This thread is about a 63-residue minibinder against an IPExxxVDY family protein from Flavobacterium.

Target sequence: MAVHKLHLEEFDEIDYQLIAIHSTLEDYRLAYYINQNLPINLKKGNCNIQISNKEGETQFTRFVFEDSKDISWNLVQNQNDVFVPSQNSNQGLFAESNNKFSTKIYLIPEFKKVDYFLKIENGEVKIDVAKITNSIKKIDRVSTVYAVEVEKIKSKNNLIF

Starting binder: MSRAEMLREIAERLREIVEELEELLVEAERNGDEEAVKIIFEALMYAFTGASIAEEELEKELQ

A model of the two together, with the target as the first chain:
């Protein structure tokens, strides 16, 4: 056989690690401090994650890094606000958008208390998840960091990006 | 100039830019200029990353 053959259907099974992060930091601050504490170089991604549901559509920003050895790193926020114009009621008589309602859309609704996820697409490459979580815990205003059992996530399709 | 000297100069210049950007960040935050804060953080990420790369390559040269 001259070359390993890869069928496109085989990439349906994605091996990755998922780390939940509780932090009050803004995404651009958190990404910067992660770069200071891990040997990775996150930068703002060109493509956001689009989610549509009954509340509306929103985009989740992500910070990305492509490692040597085909490891992809994605820092994503777990929630974002959706602003909709007031449609009804006497309060909806204001002429301006300052009466917009907001609601939250979650990337992974089972984990509403989680502020960020760090998704690591390591495939068959071994990574030290404990070392990664310990490094992130050292960042000020990061309160909780833990590995998530991905097989238990019901909303896994939202992590395909 | 040697490769090591070149890498050292790159790292030093980028670290100086990081320091200057951190000073501008303080001013932007004091002024409540949220757009400037976001721009400065993006610039910080590129400058810090560049400095880190140069420092890593310098260590390889000195081994």
């Amino acid at each position: 056989m001259a070359v390993h053959k890869l069928h496109l259907e085989e990439f349906d099974e994605i091996d990755y690690q998922l780390i939940a992060i509780h932090s009050t930091l803004e995404d651009y601050r958190l990404a910067y401090y992660i770069n200071q504490n891990l040997p990775i170089n996150l930068k703002k991604g060109n493509c956001n994650i689009q989610i549509s549901n009954k509340e509306g559509e929103t985009q989740f920003t992500r910070f990305v890094f492509e490692d040597s050895k085909d490891i992809s790193w994605n820092l994503v926020q777990n929630q974002n606000d959706v602003f909709v114009p007031s449609q009804n009621s006497n309060q909806g008589l204001f002429a301006e958008s300052n009466n917009k309602f907001s609601t939250k859309i979650y990337l992974i609704p089972e984990f509403k208390k989680v502020d960020y996820f760090l998704k690591i697409e390591n495939g068959e490459v071994k990574i030290d998840v404990a070392k990664i979580t310990n490094s992130i815990k050292k960042i000020d205003r990061v309160s909780t960091v833990y590995a998530v059992e991905v097989e238990k996530i019901k909303s896994k399709n939202n992590l395909i990006f | 100039m040697s490769r090591a000297e070149m890498l050292r100069e790159i790292a030093e210049r980028l670290r100086e830019i990081v320091e200057e950007l951190e000073e501008l960040l303080v001013e932007a935050e004091r002024n409540g200029d949220e757009e400037a804060v976001k721009i400065i953080f993006e610039a910080l990420m590129y400058a810090f990353t560049g400095a880190s790369i140069a420092e890593e390559e310098l260590e390889k040269e000195l081994q």

Every structure and every verdict on binding below was computed, and nothing here was measured at the bench.

The first mutant was L44H/M45G, two neighboring edits in the binder's helix 2. In the starting design, which was the first baseline, Leu44 packed against the target's Tyr32, while Met45 reached Ala31 and Tyr32 on a target helix, Leu42 in a loop and Phe63 on a strand. With L44H/M45G, the binder was expected to bind less tightly. The model gave no pose firm enough to read new contacts from. A likely reason is the loss of greasy bulk facing a largely nonpolar patch, but the pair can't be split into separate blame.

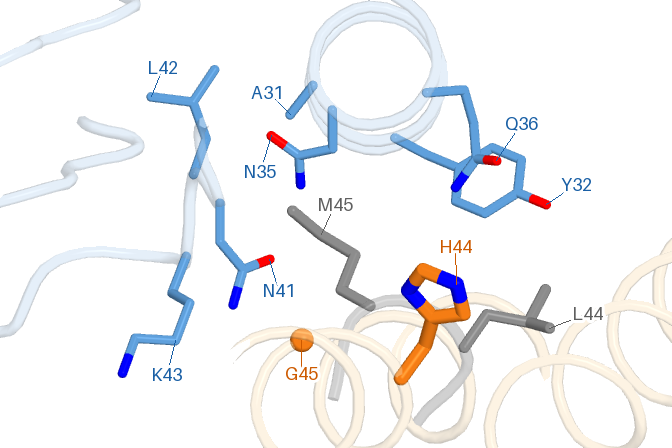
Close-up of L44H/M45G near target residues Ala31, Tyr32, Asn35, Gln36, Asn41, Leu42 and Lys43, with old side chains in gray, new ones in orange and the target in blue. Only one of the repeated predictions is pictured each time, with dashes for its possible hydrogen bonds; the description keeps to bonds found in a majority of the models.

The next mutant changed only one of those positions: M45Q. Met45 still had the same four partners, Ala31, Tyr32, Leu42 and Phe63. Compared with the baseline, the binder carrying M45Q showed a predicted loss of affinity for the target. Again the model didn't commit to a placement. Glutamine is about as long as methionine, so polarity probably hurt more than size did.

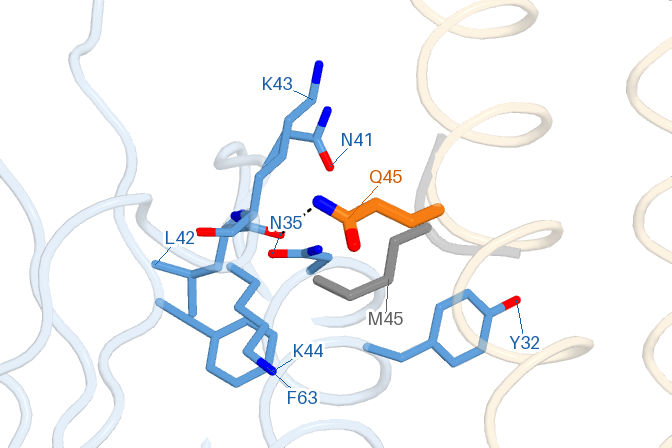
Close-up of M45Q with target residues Tyr32, Asn35, Asn41, Leu42, Lys43, Lys44 and Phe63.

Then came T49A, one turn further along helix 2, where Thr49 sat against the target's loop residue Asn41. Given T49A, the model would expect improved binding. Ala49 kept the contact with Asn41, so the contact list doesn't really explain the gain; perhaps a small, plain side chain simply suits this spot. T49A was carried into the baseline.

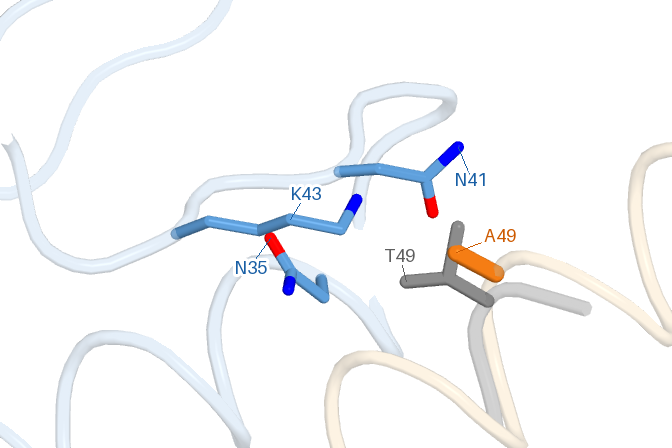
Close-up of T49A with target residues Asn35, Asn41 and Lys43.

F41Q went after an aromatic residue in helix 2. Phe41 packed on the target's Tyr28, Arg29 and Tyr32, all on one helix. The F41Q variant showed strongly reduced predicted binding to the target. No reliable pose came out, so the new contacts are unknown. The edit swapped a large aromatic ring for a polar chain among two tyrosines and an arginine, which probably cost a good deal of packing.

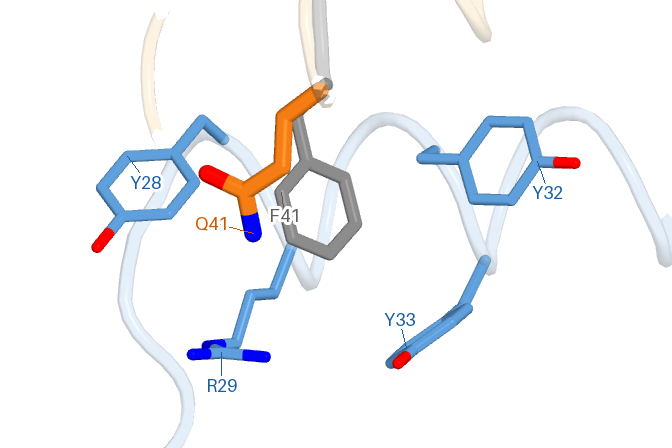
Close-up of F41Q, laid onto the earlier design's pose, with target residues Tyr28, Arg29, Tyr32 and Tyr33.

V37D put a negative charge into helix 2, at a position where Val37 packed on the target's Tyr28. With V37D, the binder was expected to bind less tightly. That is odd on paper, because Asp37 was modelled with a hydrogen bond to Tyr28 and a salt bridge to Arg29. The contacts don't explain the loss. It is a good reminder that adding polar contacts doesn't guarantee a better interface.

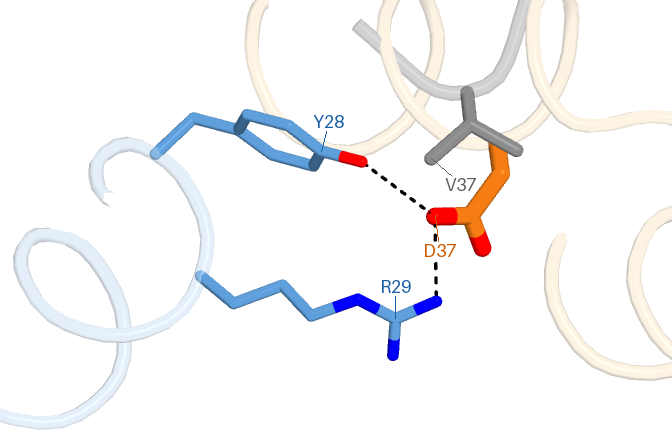
Close-up of V37D with target residues Tyr28 and Arg29.

E29Y moved to helix 1, where the baseline's Glu29 formed a salt bridge with the target's Arg29 (same number, different chains). Compared with the baseline, the binder carrying E29Y showed a predicted loss of affinity. The whole pose changed: Tyr29 now packed on the target's Tyr146, and its side chain hydrogen-bonded to the backbone of Ala147. Removing the charge partner for Arg29 may have helped unseat the original arrangement.

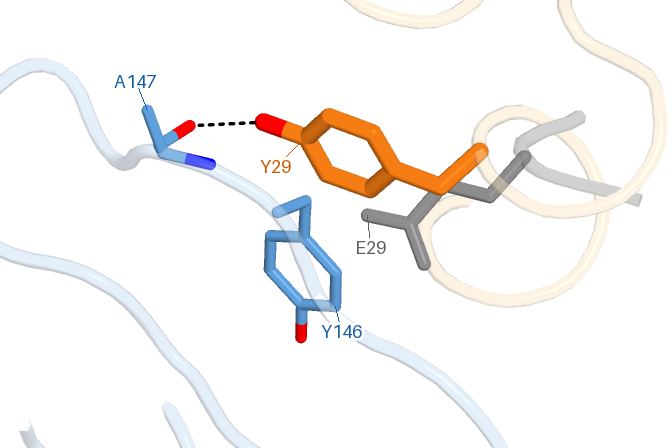
Close-up of E29Y, with the old binder laid onto the new pose, and target residues Tyr146 and Ala147.

V26P was a different sort of edit. Val26 lies late in helix 1 and had no steady contact with the target. Given V26P, the model would expect improved binding. Pro26 didn't touch the target steadily either, so the interface offers no explanation. Any benefit would presumably come through the binder's own shape or rigidity, and that is a guess. V26P joined T49A in the baseline.

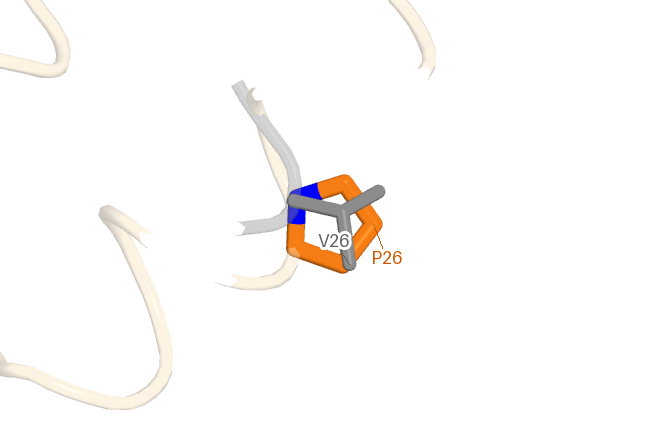
Close-up of V26P, where no target residue is close enough to be drawn.

E29I returned to the Glu29–Arg29 salt bridge, this time with a branched, greasy side chain. The E29I variant showed much reduced predicted binding to the target. Ile29 only grazed Arg29, and the packing of the binder's Val37 on Tyr28 disappeared too. The simplest reading is that isoleucine can't answer a positive charge.

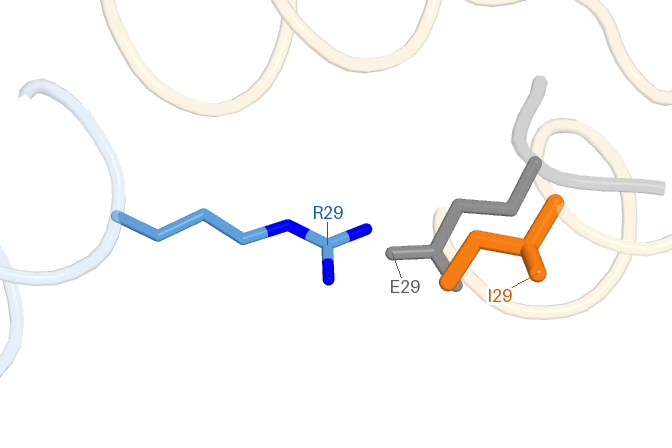
Close-up of E29I with target residue Arg29.

F41Y was the gentlest change yet at position 41, since it keeps the ring and adds a hydroxyl. In this baseline Phe41 packed on Tyr28, Arg29, Tyr32 and also Tyr33. With F41Y, the binder was expected to bind less tightly. Tyr41 held on to the first three and gained a hydrogen bond to Arg29, but lost Tyr33. The added polar group possibly fits poorly where a plain ring had packed.

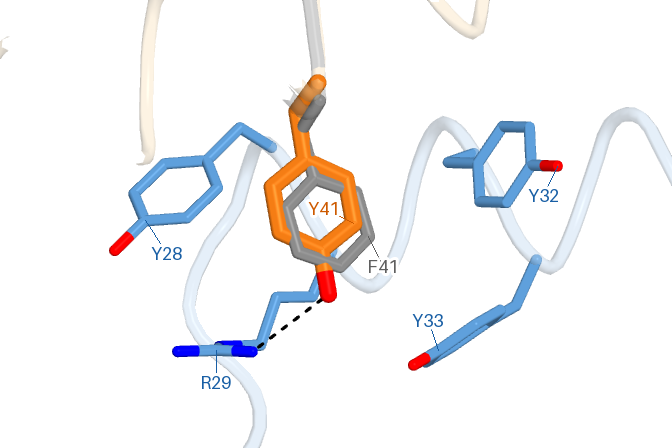
Close-up of F41Y with target residues Tyr28, Arg29, Tyr32 and Tyr33.

L44F enlarged the side chain that rested on the target's Tyr32. Compared with the baseline, the binder carrying L44F showed a large predicted loss of affinity. Phe44 still packed on Tyr32, but the neighbors suffered: the binder's Glu22 lost its hydrogen bonds to Tyr32 and Gln36, and Phe41 lost Tyr33. Phenylalanine is bulkier than leucine, so it may have pushed the surrounding contacts out of place.

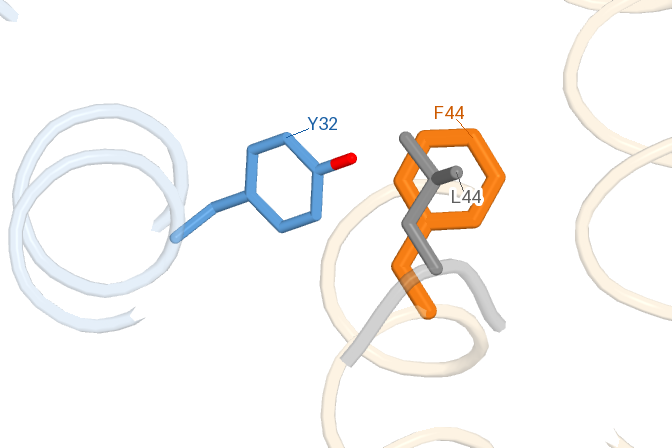
Close-up of L44F with target residue Tyr32.

E22F/F41L changed both helices at once. Glu22 in helix 1 hydrogen-bonded to the target's Tyr32 and Gln36, and Phe41 covered Tyr28, Arg29, Tyr32 and Tyr33. Given E22F/F41L, the model would expect strongly diminished binding. It found no dependable pose. The pair gave up polar contacts at one site and an aromatic ring at the other, and the result can't say which mattered more.

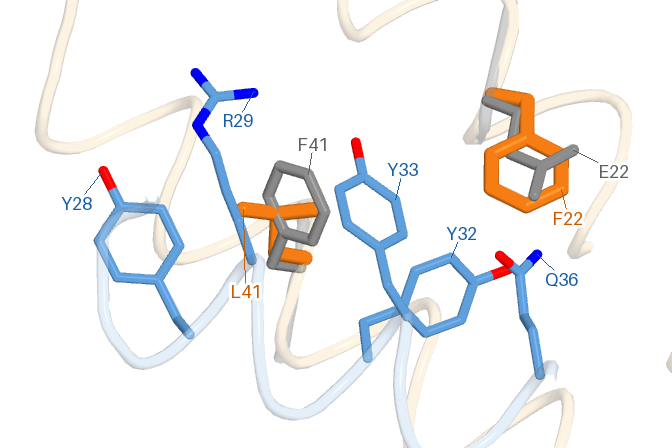
Close-up of E22F/F41L, laid onto the earlier design's pose, with target residues Tyr28, Arg29, Tyr32, Tyr33 and Gln36.

F48Q replaced a large aromatic in helix 2 that packed on the target's Tyr32, Asn35 and Gln36. The F48Q variant showed improved predicted binding to the target. Gln48 touched those three and Asn41 only lightly. Elsewhere, the binder's Glu34 gained a salt bridge with Arg29 and Glu42 gained one with Lys44, though Lys38 now sat near the like-charged Lys44. Glu22 lost Gln36, Val37 lost Tyr28 and Ala49 lost Asn41. A polar side chain probably suits the amides around position 48 better than a greasy ring. F48Q entered the baseline.

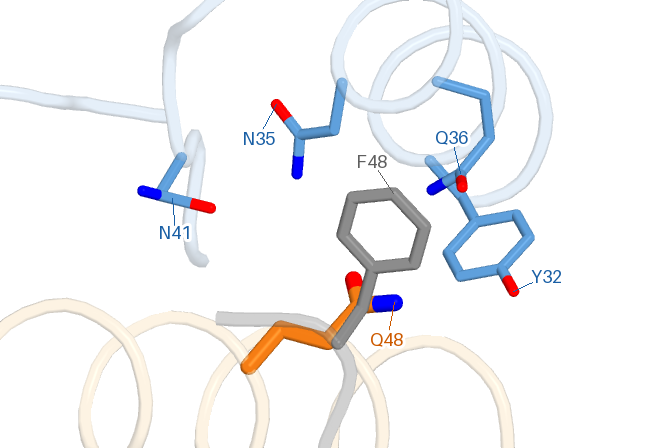
Close-up of F48Q with target residues Tyr32, Asn35, Gln36 and Asn41.

E29V tried a smaller greasy residue at the Arg29 salt bridge. With E29V, the binder was expected to bind far less tightly. Val29 made no steady contact with the target at all, which fits the idea that this spot needs a negative charge.

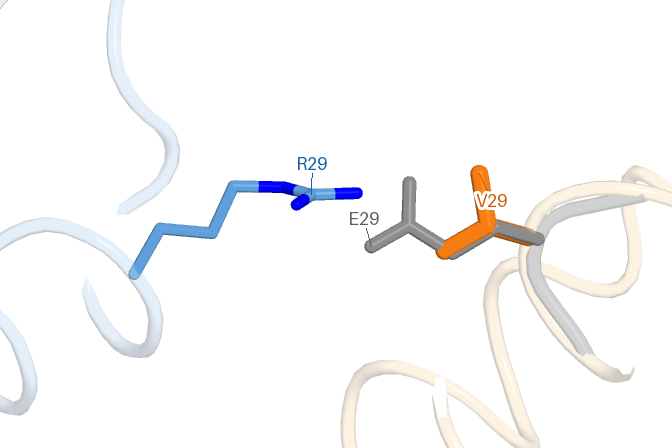
Close-up of E29V with target residue Arg29.

L44I/S52G paired two edits in helix 2. Leu44 packed on the target's Tyr32, and Ser52 hydrogen-bonded to Asn41. Compared with the baseline, the binder carrying L44I/S52G showed a predicted gain in affinity for the target. Ile44 kept Tyr32, while Gly52 was left with only a faint contact to Asn41. The binder's Tyr46 now packed on Lys44, and Ala49 on Lys43. Those extra contacts may have outweighed the lost hydrogen bond, but the two edits were never separated. Both went into the baseline.

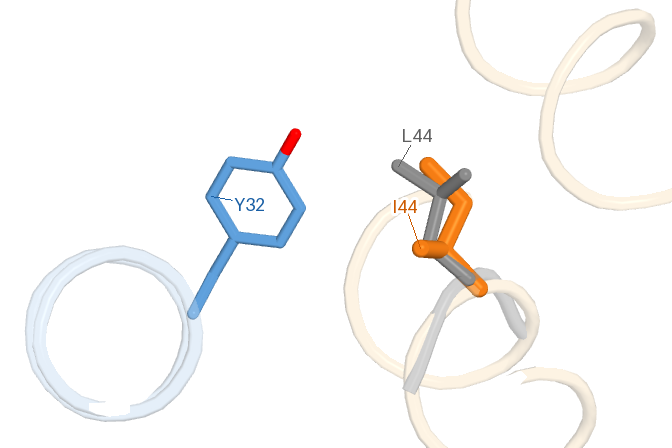
Close-up of L44I with target residue Tyr32.

E22L tested Glu22 by itself, at a point when it hydrogen-bonded to the target's Tyr32. Given E22L, the model would expect binding that is about unaltered. Leu22 only brushed Tyr32. Perhaps leucine's greasy character made up for the missing hydrogen bond. The baseline stayed as it was.

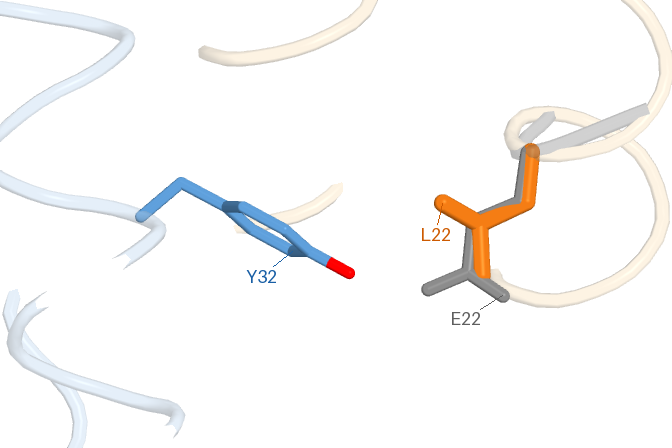
Close-up of E22L with target residue Tyr32.

M45L kept position 45 nonpolar. By now Met45 packed on the target's Tyr28, Ala31, Tyr32, Leu42, Lys43 and Phe63. The M45L variant showed roughly unchanged predicted binding to the target. Leu45 lost Tyr28 and Leu42 but kept the other four, and Gln48 picked up a hydrogen bond to Asn35. Similar greasy bulk is the likely reason so little changed. The baseline kept Met45.

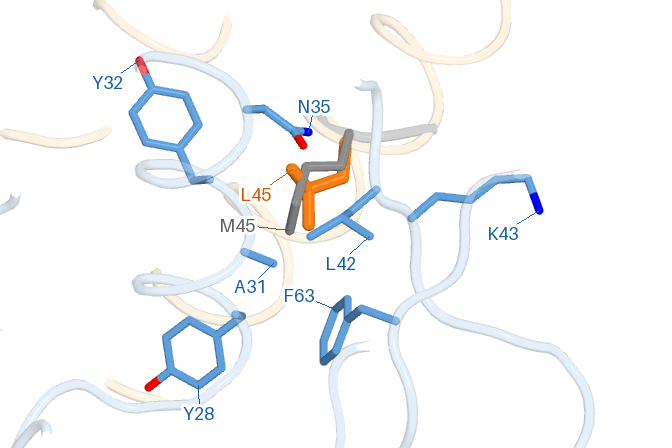
Close-up of M45L with target residues Tyr28, Ala31, Tyr32, Asn35, Leu42, Lys43 and Phe63.

F41Y/Q48K combined the earlier tyrosine edit with a positive charge at position 48. Phe41 packed on Tyr28, Arg29 and Tyr32, and Gln48 lightly touched Tyr32, Asn35, Gln36 and Asn41. With F41Y/Q48K, the binder was expected to bind less tightly. Tyr41 kept all three partners, and Lys48 lost only Asn35. Met45's backbone gained a hydrogen bond to Asn41, while Tyr46 lost its packing on Lys44. The hydroxyl at 41 may again be a poor fit, but the share due to Lys48 is unknown.

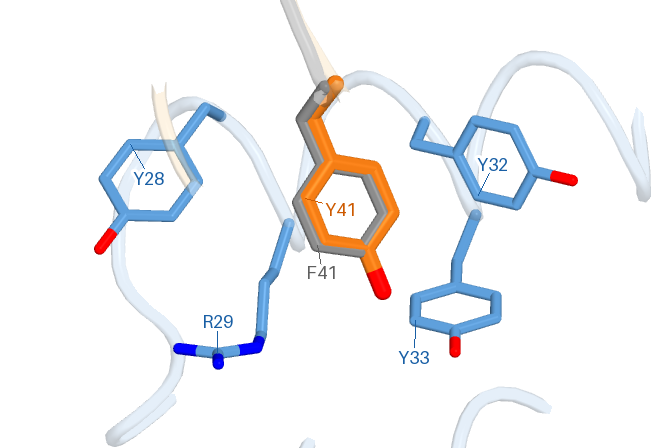
Close-up of F41Y with target residues Tyr28, Arg29, Tyr32 and Tyr33.

E34R reversed a charge in helix 2. Glu34 packed on and hydrogen-bonded to the target's Tyr28 and formed a salt bridge with Arg29, but it also sat near the like-charged Glu26. Compared with the baseline, the binder carrying E34R showed little or no predicted change in affinity. Arg34 made only slight contact with Glu26 and Tyr28. Losing the salt bridge was perhaps offset by removing the clash of negative charges. The baseline kept Glu34.

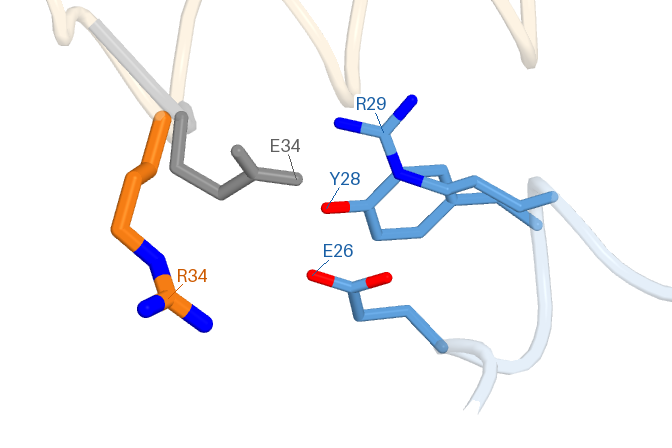
Close-up of E34R with target residues Glu26, Tyr28 and Arg29.

E42R reversed another charge in helix 2, where Glu42 formed a salt bridge with the target's Lys44. Given E42R, the model would expect diminished binding. Arg42 still packed on Lys44, but now as a like charge, and the binder's Tyr46 lost its packing there. Lys38 no longer sat close to Lys44 either. Repulsion between two positive side chains is the likely problem.

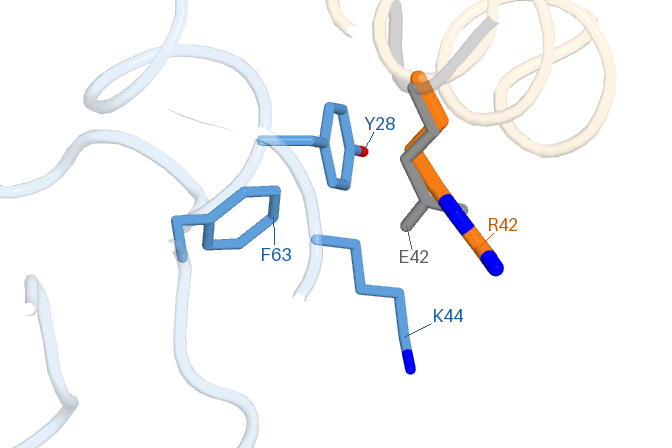
Close-up of E42R with target residues Tyr28, Lys44 and Phe63.

That leaves the L44I/S52G mutant as the best design overall. It carries V26P, L44I, F48Q, T49A and S52G, and is predicted to bind far better than the starting binder.

Final binder: MSRAEMLREIAERLREIVEELEELLPEAERNGDEEAVKIIFEAIMYAQAGAGIAEEELEKELQ

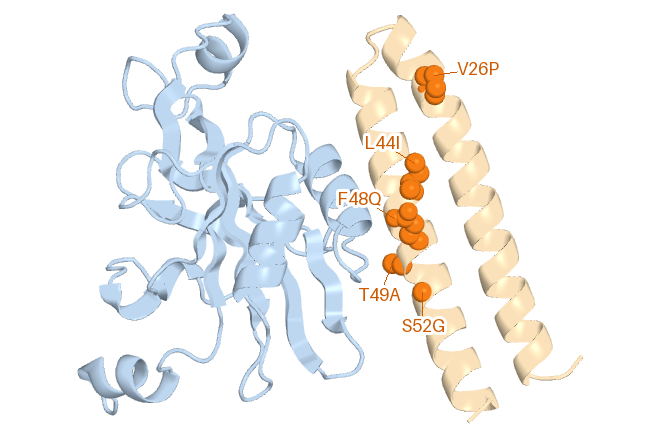
The whole final complex, with the target in pale blue, the binder in pale orange and the side chains that differ from the start as orange spheres.

So what does this target seem to want? The predictions favor a greasy, aromatic-friendly core from helix 2. Position 41 favors phenylalanine: glutamine did far worse, tyrosine did worse, and leucine was only tried alongside another edit. Position 45 favors a bulky nonpolar chain, with methionine and leucine about equal and glutamine worse. Position 44 favors a mid-sized aliphatic residue against Tyr32; phenylalanine was far worse, and isoleucine's benefit is tangled up with S52G.

Around that core, charge matching matters. Glu29 opposite the target's Arg29 looks most valuable, since isoleucine and valine were both far worse there and tyrosine shifted the pose. Glu42 opposite Lys44 is also favored over arginine. Not every acid is equally important, though: Glu34 and Glu22 each tolerated a single replacement, and a new aspartate at 37 was worse despite its apparent contacts.

At the edge near Asn35, Gln36 and Asn41, the predictions favor glutamine over phenylalanine at 48 and a small alanine at 49. Tyr46, packed on Lys43 and Lys44, and Glu56, hydrogen-bonded to Ser68, also belong to the final interface, but neither was tested. Proline at 26 helped for reasons the contacts don't show. The things to avoid are polar swaps in the core, oversized residues at 44, and positive charge facing Lys44.